Designing a minibinder against PilZ

The target is the pilus assembly protein PilZ from Gammaproteobacteria.

Target sequence: MVDNDRRVHSRTALSAKVKVVHEQFGEFVFSTRDISDGGVFIVLNDEPFAPQLGDKVTVQVQGLPVPAPTLDMVVVRQTNDGFGLQFDQNDE

Starting binder sequence: QEEIEEELFRLFKRIVEEVRENEELDEDTKRNIIIAGSFTILARLRRAGNRELIRRLLRILRRIL

Backbone model:
């Protein structure tokens, strides 16, 4: 039985440098690991960034010739490898 | 009514085409522009609940990145 079901959840490997701004911790540049229909997973490094679940951040892709748009996101998961950010849904 | 979401998806595809044809940009910059655009469009599609267009957008990203 072949049971590789990762495609069912629409996860896509994607590595990009993003600036993450947290009101209390400041701003940091991290790399993403993947993107899904709900958001992105950020790879943890040695930076002093330890948010709590539910914290709001802004995210901005780096490396463009002009500043990219900033996006509101929410911390929804934290693991030893990094943390998951979800696109914020509160703009009705 | 999904008309706005279809227009955003068509805009995303046009941006991808125009960026890939721009010989003044290096490949890393092209990639970053496409990624930034995809984040913006995905945020709007997720808010609208349009799972089909999200799936199509992610499939395009897997093909070109």
């Amino acid at each position: 039985m072949v049971d590789n079901d990762r495609r069912v959840h629409s996860r896509t490997a994607l590595s990009a440098k993003v600036k993450v701004v947290h009101e209390q911790f400041g701003e940091f540049v991290f790399s993403t690991r993947d993107i899904s229909d709900g958001g992105v997973f950020i790879v943890l490094n040695d930076e002093p960034f330890a948010p709590q679940l539910g914290d709001k951040v802004t995210v901005q892709v780096q490396g463009l010739p002009v500043p990219a748009p900033t996006l509101d996101m929410v911390v929804v998961r934290q693991t030893n490898d990094g943390f998951g950010l979800q696109f914020d849904q509160n703009d009705e | 009514q999904e008309e706005i979401e279809e227009e955003l998806f068509r805009l995303f595809k046009r941006i991808v085409e125009e960026v890939r044809e721009n010989e003044e940009l290096d490949e890393d910059t092209k990639r970053n522009i496409i990624i930034a655009g995809s984040f913006t469009i995905l945020a709007r599609l997720r808010r609208a609940g349009n799972r089909e267009l999200i799936r199509r957008l992610l499939r395009i990203l897997r093909r070109i990145l």

All structures and outcomes here are computed predictions, not experimental measurements.

Q: Trial 1. Tell me plainly whether making T29V, L42A and E52H in the binder helps or harms its binding.

A: It helps, by prediction, and this design becomes the baseline for further changes. In the binder's second helix, V29 rests on target P65 as threonine did, while the smaller A42 keeps target F87 but gives up target I35. Position 52 has no lasting contact either way. Elsewhere, binder R55 gains a salt bridge to target D37. Nonpolar valine may suit the proline ring better, but no single change can be credited.

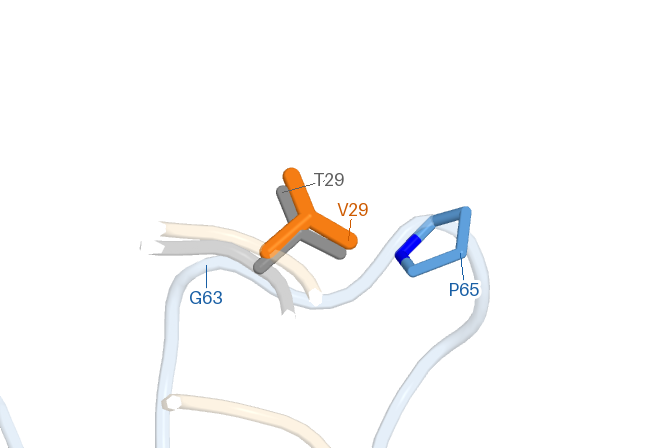
T29V beside target G63 and P65, with the old side chain gray, the new one orange and target residues blue. Only one of the repeated predictions is pictured each time, with dashes for its possible hydrogen bonds; a bond that most other predictions lack is treated as absent in the text.

Q: Trial 2. V29A, I35K and R47A: keep or toss, binding-wise?

A: Toss; predicted binding worsens greatly. Binder I35 lies against target L14, A16 and V61, and lysine keeps only A16 of these, adding a hydrogen bond to the target's S15 backbone as binder R31 loses its own. A29 no longer holds target P65, and A47 forfeits a salt bridge to target D91. Charge in a hydrophobic patch is plausibly part of the cost.

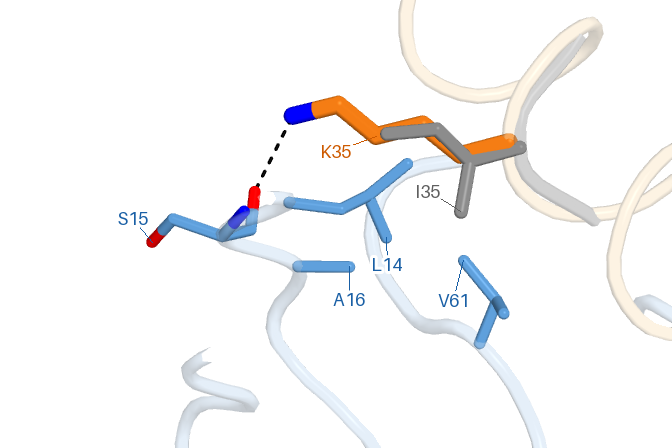
I35K with target L14, S15, A16 and V61.

Q: Trial 3. Gain, loss or no change from R55H and R62E?

A: A predicted gain, and both join the baseline. In the binder's third helix, H55 trades the salt bridge with target D37 for a hydrogen bond, and E62 hydrogen-bonds to target T12 as arginine did. Binder R46 also picks up target G38 and a backbone hydrogen bond to Q89. Apparently neither changed position needs arginine, though the contacts do not clearly explain the gain.

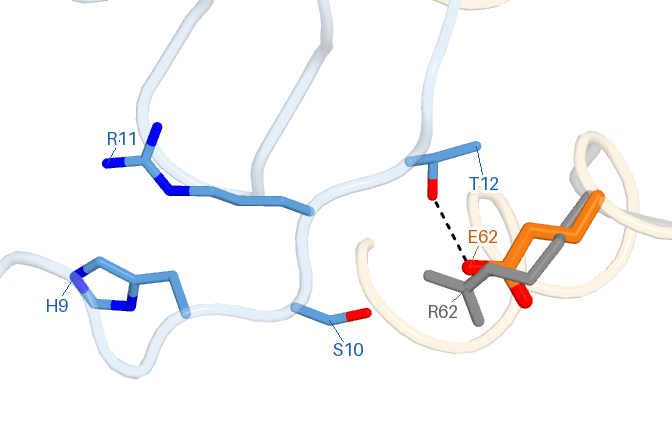
R62E with target H9, S10, R11 and T12.

Q: Trial 4. Is the combination of V29T, I35W and L58V harmful or helpful?

A: Very harmful, the prediction suggests, and the binder cannot be placed reliably. In the baseline, V29 meets target P65, binder I35 meets target L14, A16 and V61, and L58 meets target I35 and S36. Threonine at 29 is tolerated in the starting design, so an oversized tryptophan or a too-short valine is the likelier cause.

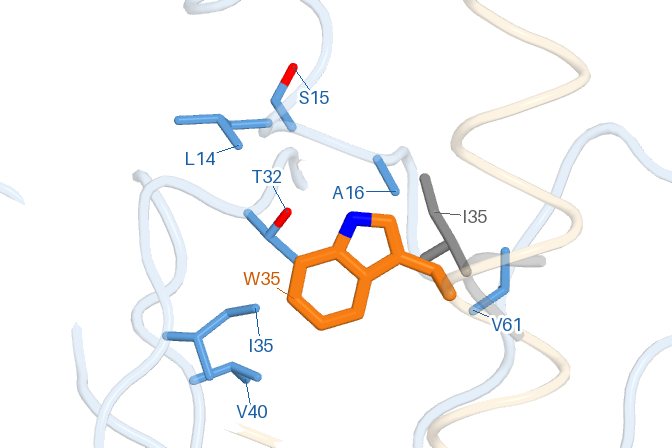
Binder I35W among target L14, A16, I35, V40 and V61.

Q: Trial 5. Would the variant with I33M and L58R bind the target better or worse than the baseline?

A: Far worse, as modelled. M33 keeps isoleucine's contacts with target L64 and P65, whereas R58 holds target I35 but leaves S36. Despite some new contacts elsewhere, binder I35 loses target V61, binder F39 loses target L14, and binder E62 loses its hydrogen bond to target T12. A long, charged residue at 58 may unsettle the wider interface.

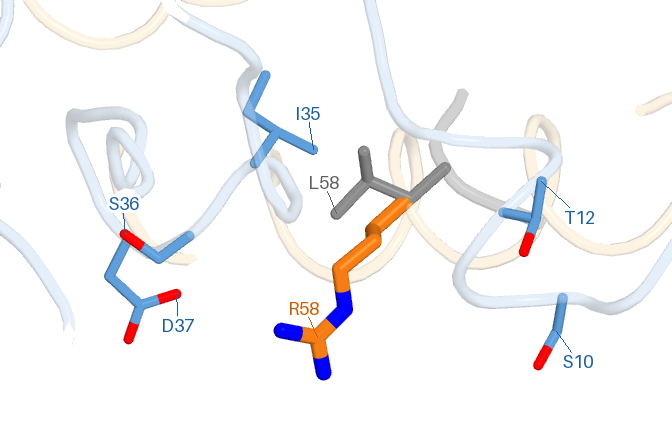
L58R near target T12, I35, S36 and D37.

Q: Trial 6. I'd be much obliged if you could tell me whether A42L and L61K improve affinity for the target.

A: No, predicted affinity drops sharply, leaving no trustworthy structure to inspect. Baseline A42 touches target F87, while L61 has no consistent partner on the target. Since the starting design accommodates leucine at 42, suspicion leans toward the new charge at 61, but the cause is unresolved.

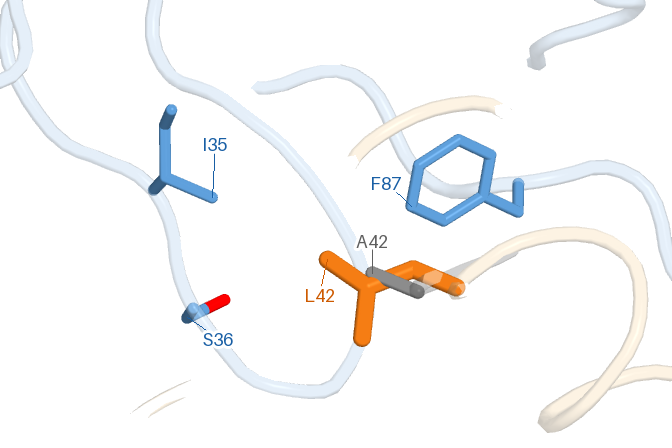
A42L with target I35, S36 and F87.

Q: Trial 7. Tell me plainly whether N32Y, A43M and L58F help or harm binding.

A: They harm predicted binding severely, and the binder's position becomes uncertain. Baseline N32 hydrogen-bonds to the backbone of target G63, A43 sits against target F87, and L58 lies on target I35 and S36. Every replacement is bulkier, so crowding is a reasonable guess.

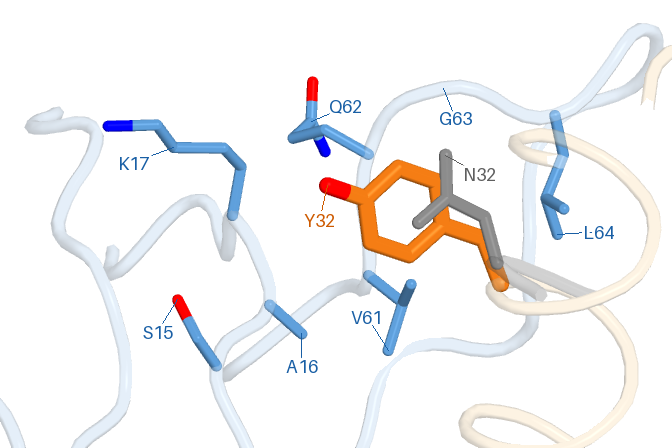
N32Y near target V61, Q62, G63 and L64.

Q: Trial 8. A36D, A42G and L58M: keep or toss?

A: Toss; computed binding is much worse, and no dependable arrangement emerges. Aspartate brings charge to where binder A36 nestles against hydrophobic target V61 and L64. Glycine removes the methyl group touching target F87 and may loosen the helix, while methionine alters the shape facing target I35 and S36. Any of these could contribute.

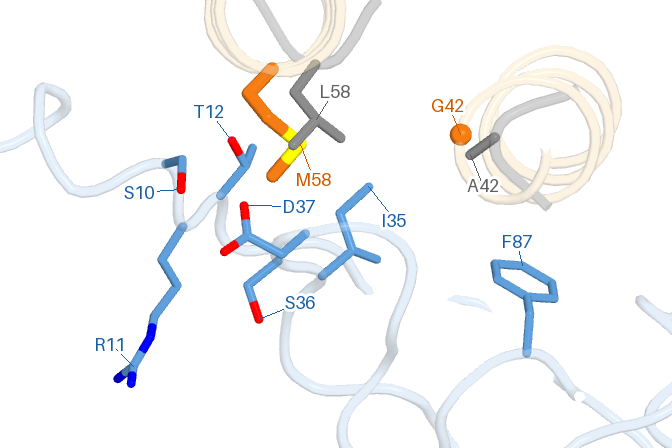
L58M and A42G with target I35, S36, D37 and F87.

Q: Trial 9. Gain, loss or no change from R31I, I33V and I35L?

A: A large predicted loss, with the complex too uncertain to read. Isoleucine's side chain cannot replace the hydrogen bond from binder R31 to the target's S15 backbone. The other changes look mild, but they reshape residues that face target L64 and P65 (position 33) and L14, A16 and V61 (position 35). Shape may matter here as well as hydrophobicity.

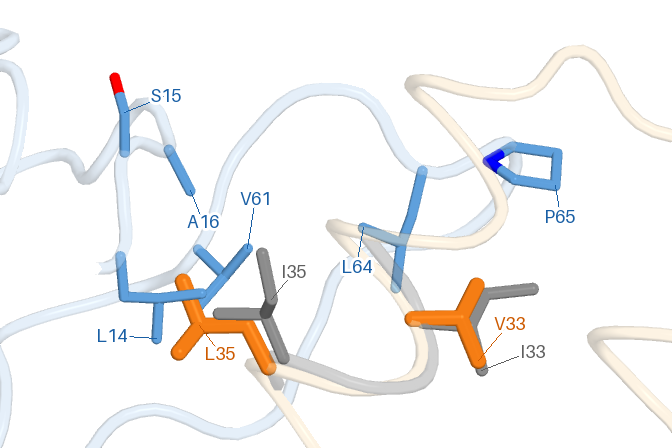
I35L and I33V with target L14, A16, V61, L64 and P65.

Q: Trial 10. Are N32F, R47F and I54L harmful or helpful together?

A: Strongly harmful, going by the prediction, which finds no convincing fit. In the baseline, R47 lies against target D91 and I54 against target D37. Phenylalanine seems a poor partner for an aspartate, and at 32 it cannot supply asparagine's hydrogen bond to target G63. Their separate effects are unknown.

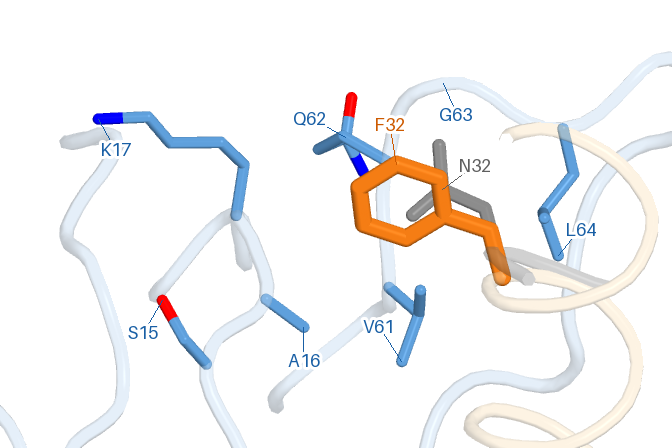
N32F near target A16, Q62, G63 and L64.

Q: Trial 11. Would the variant with L61I and L65F bind better or worse than the baseline?

A: Worse, by prediction. At the binder's tail, L61 has no stable target contact and L65 only grazes target L14. Now I61 reaches target T12 and L14, and F65 settles on L14, while binder R46 loses its backbone hydrogen bond to target Q89. Added packing does not ensure improvement, and the contacts leave this result largely unexplained.

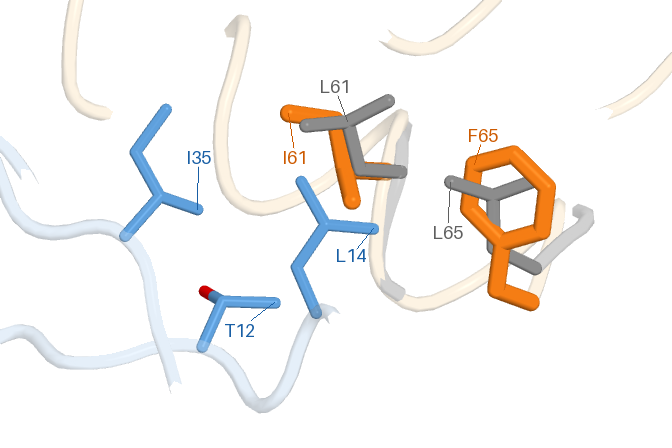
L61I and L65F with target T12, L14 and I35.

Q: Trial 12. Could you kindly tell me whether R31N, F39L and R51E improve affinity?

A: No, expected affinity falls steeply. Binder F39 spans target L14, T32, I35, V40, V61 and L71; leucine retains just I35 and V40 and adds F87. The shorter N31 drops the hydrogen bond to target S15, while position 51 only brushes target D37 before and after. An underfilled hydrophobic pocket and the missing hydrogen bond are the likely costs.

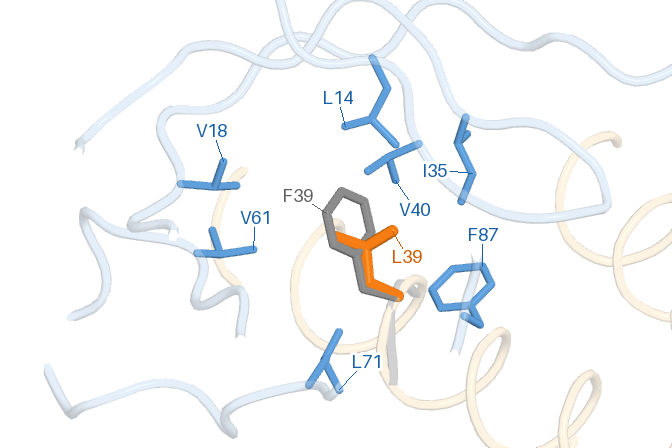
F39L among target L14, I35, V40, V61, L71 and F87.

Q: Trial 13. Tell me plainly whether Q1S, R10E and R46F help or harm binding.

A: They help, as computed, and all enter the baseline. Binder positions 1 and 10 make no lasting target contact before or after. F46 covers target G38, Q86, F87 and Q89 as arginine did, without the backbone hydrogen bond to Q89. An aromatic ring may suit the surface beside F87, although the other changes could contribute indirectly.

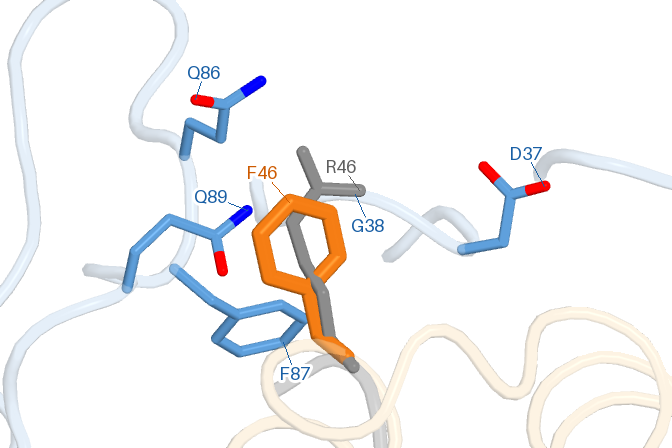
R46F with target G38, Q86, F87 and Q89.

Q: Trial 14. N32L and I33F: keep or toss, binding-wise?

A: Either. Predicted binding is about the same, so the baseline stays. L32 still touches target G63 and L64 but lacks the hydrogen bond, and F33 leaves target P65 and only skims L64. Binder I35 and A36 lose target V61 and L64 respectively, while binder L58 and R59 gain contacts around target H9, S10 and T12. These shifts may cancel, and the bond to G63 seems dispensable here.

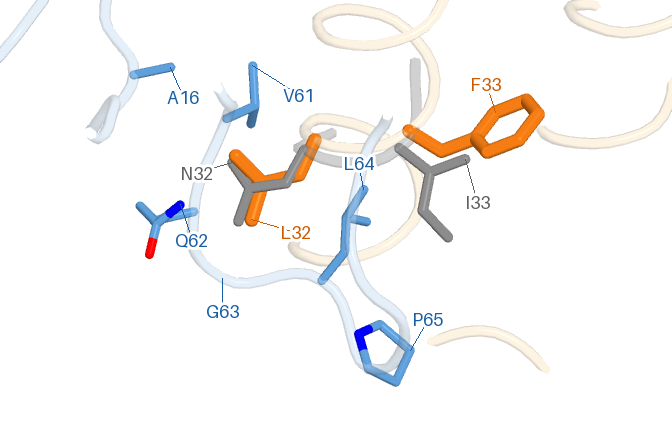
N32L and I33F with target V61, G63, L64 and P65.

Q: Trial 15. Gain, loss or no change from E7A, L25Y and L58R?

A: A heavy loss is predicted. Position 7 stays out of the interface, and Y25, in a binder loop, newly reaches target P65. R58 keeps target I35, leaves S36 and forms a salt bridge with D34. As in trial 5, binder I35 loses target V61, F39 loses target L14, and E62 loses its hydrogen bond to target T12. The new contacts apparently cannot compensate.

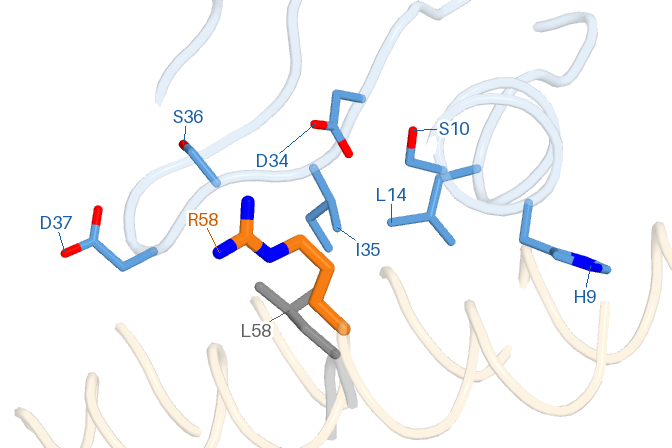
L58R with target D34, I35, S36 and D37.

Q: Trial 16. Are L25Y and L58R on their own harmful or helpful?

A: Very harmful, as modelled, so the previous loss does not require E7A. Y25 again reaches target P65. R58 leaves target S36, touches target L14 and I35, and hydrogen-bonds to the latter's backbone. Binder I35 loses target V61, as in every L58R variant. That pattern points to the arginine, although it is never tested alone.

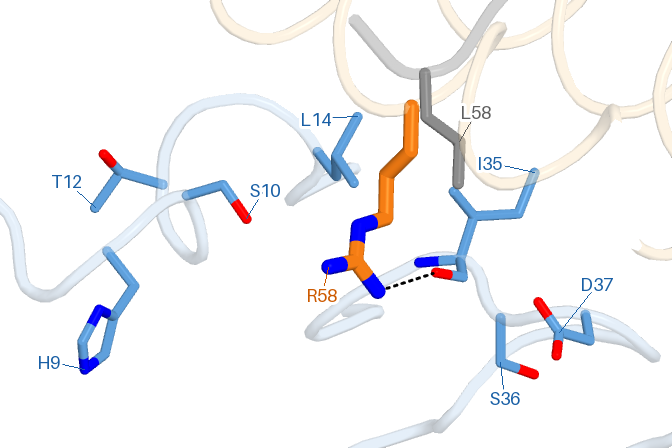
L58R with target T12, L14, I35 and S36.

The best design comes from trial 13 and is predicted to bind far better than the start. It carries Q1S, R10E, T29V, L42A, R46F, E52H, R55H and R62E.

Final binder sequence: SEEIEEELFELFKRIVEEVRENEELDEDVKRNIIIAGSFTIAARLFRAGNRHLIHRLLRILERIL

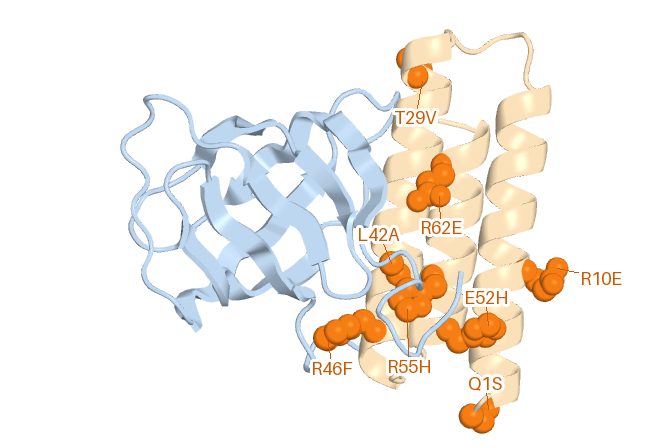
The final complex, with the target pale blue, the binder pale orange and side chains that differ from the start as orange spheres.

The predictions favor a hydrophobic face on the binder's second helix. Aromatic F39 fills the pocket lined by target L14, I35, V40, V61 and L71, with binder I35 and small A36 alongside. Nonpolar V29 and I33 meet the target's L64 and P65 loop, while alanines at 42 and 43 and phenylalanine at 46 gather around target F87. On the third helix, the preference is for leucine at 58, against target I35 and S36.

Around this core, the predictions favor polar partners: binder R31 for the target's S15 backbone, R51 and H55 for target D37, and E62 for target T12. Binder N32 bonds to target G63, though leucine is tolerated there alongside I33F. Because the changes come in groups, the cautions are inferences: avoid charge at binder 35, 36 and 58, large rings at 32 and 35, a smaller residue at 39, and losing arginine's reach at 31.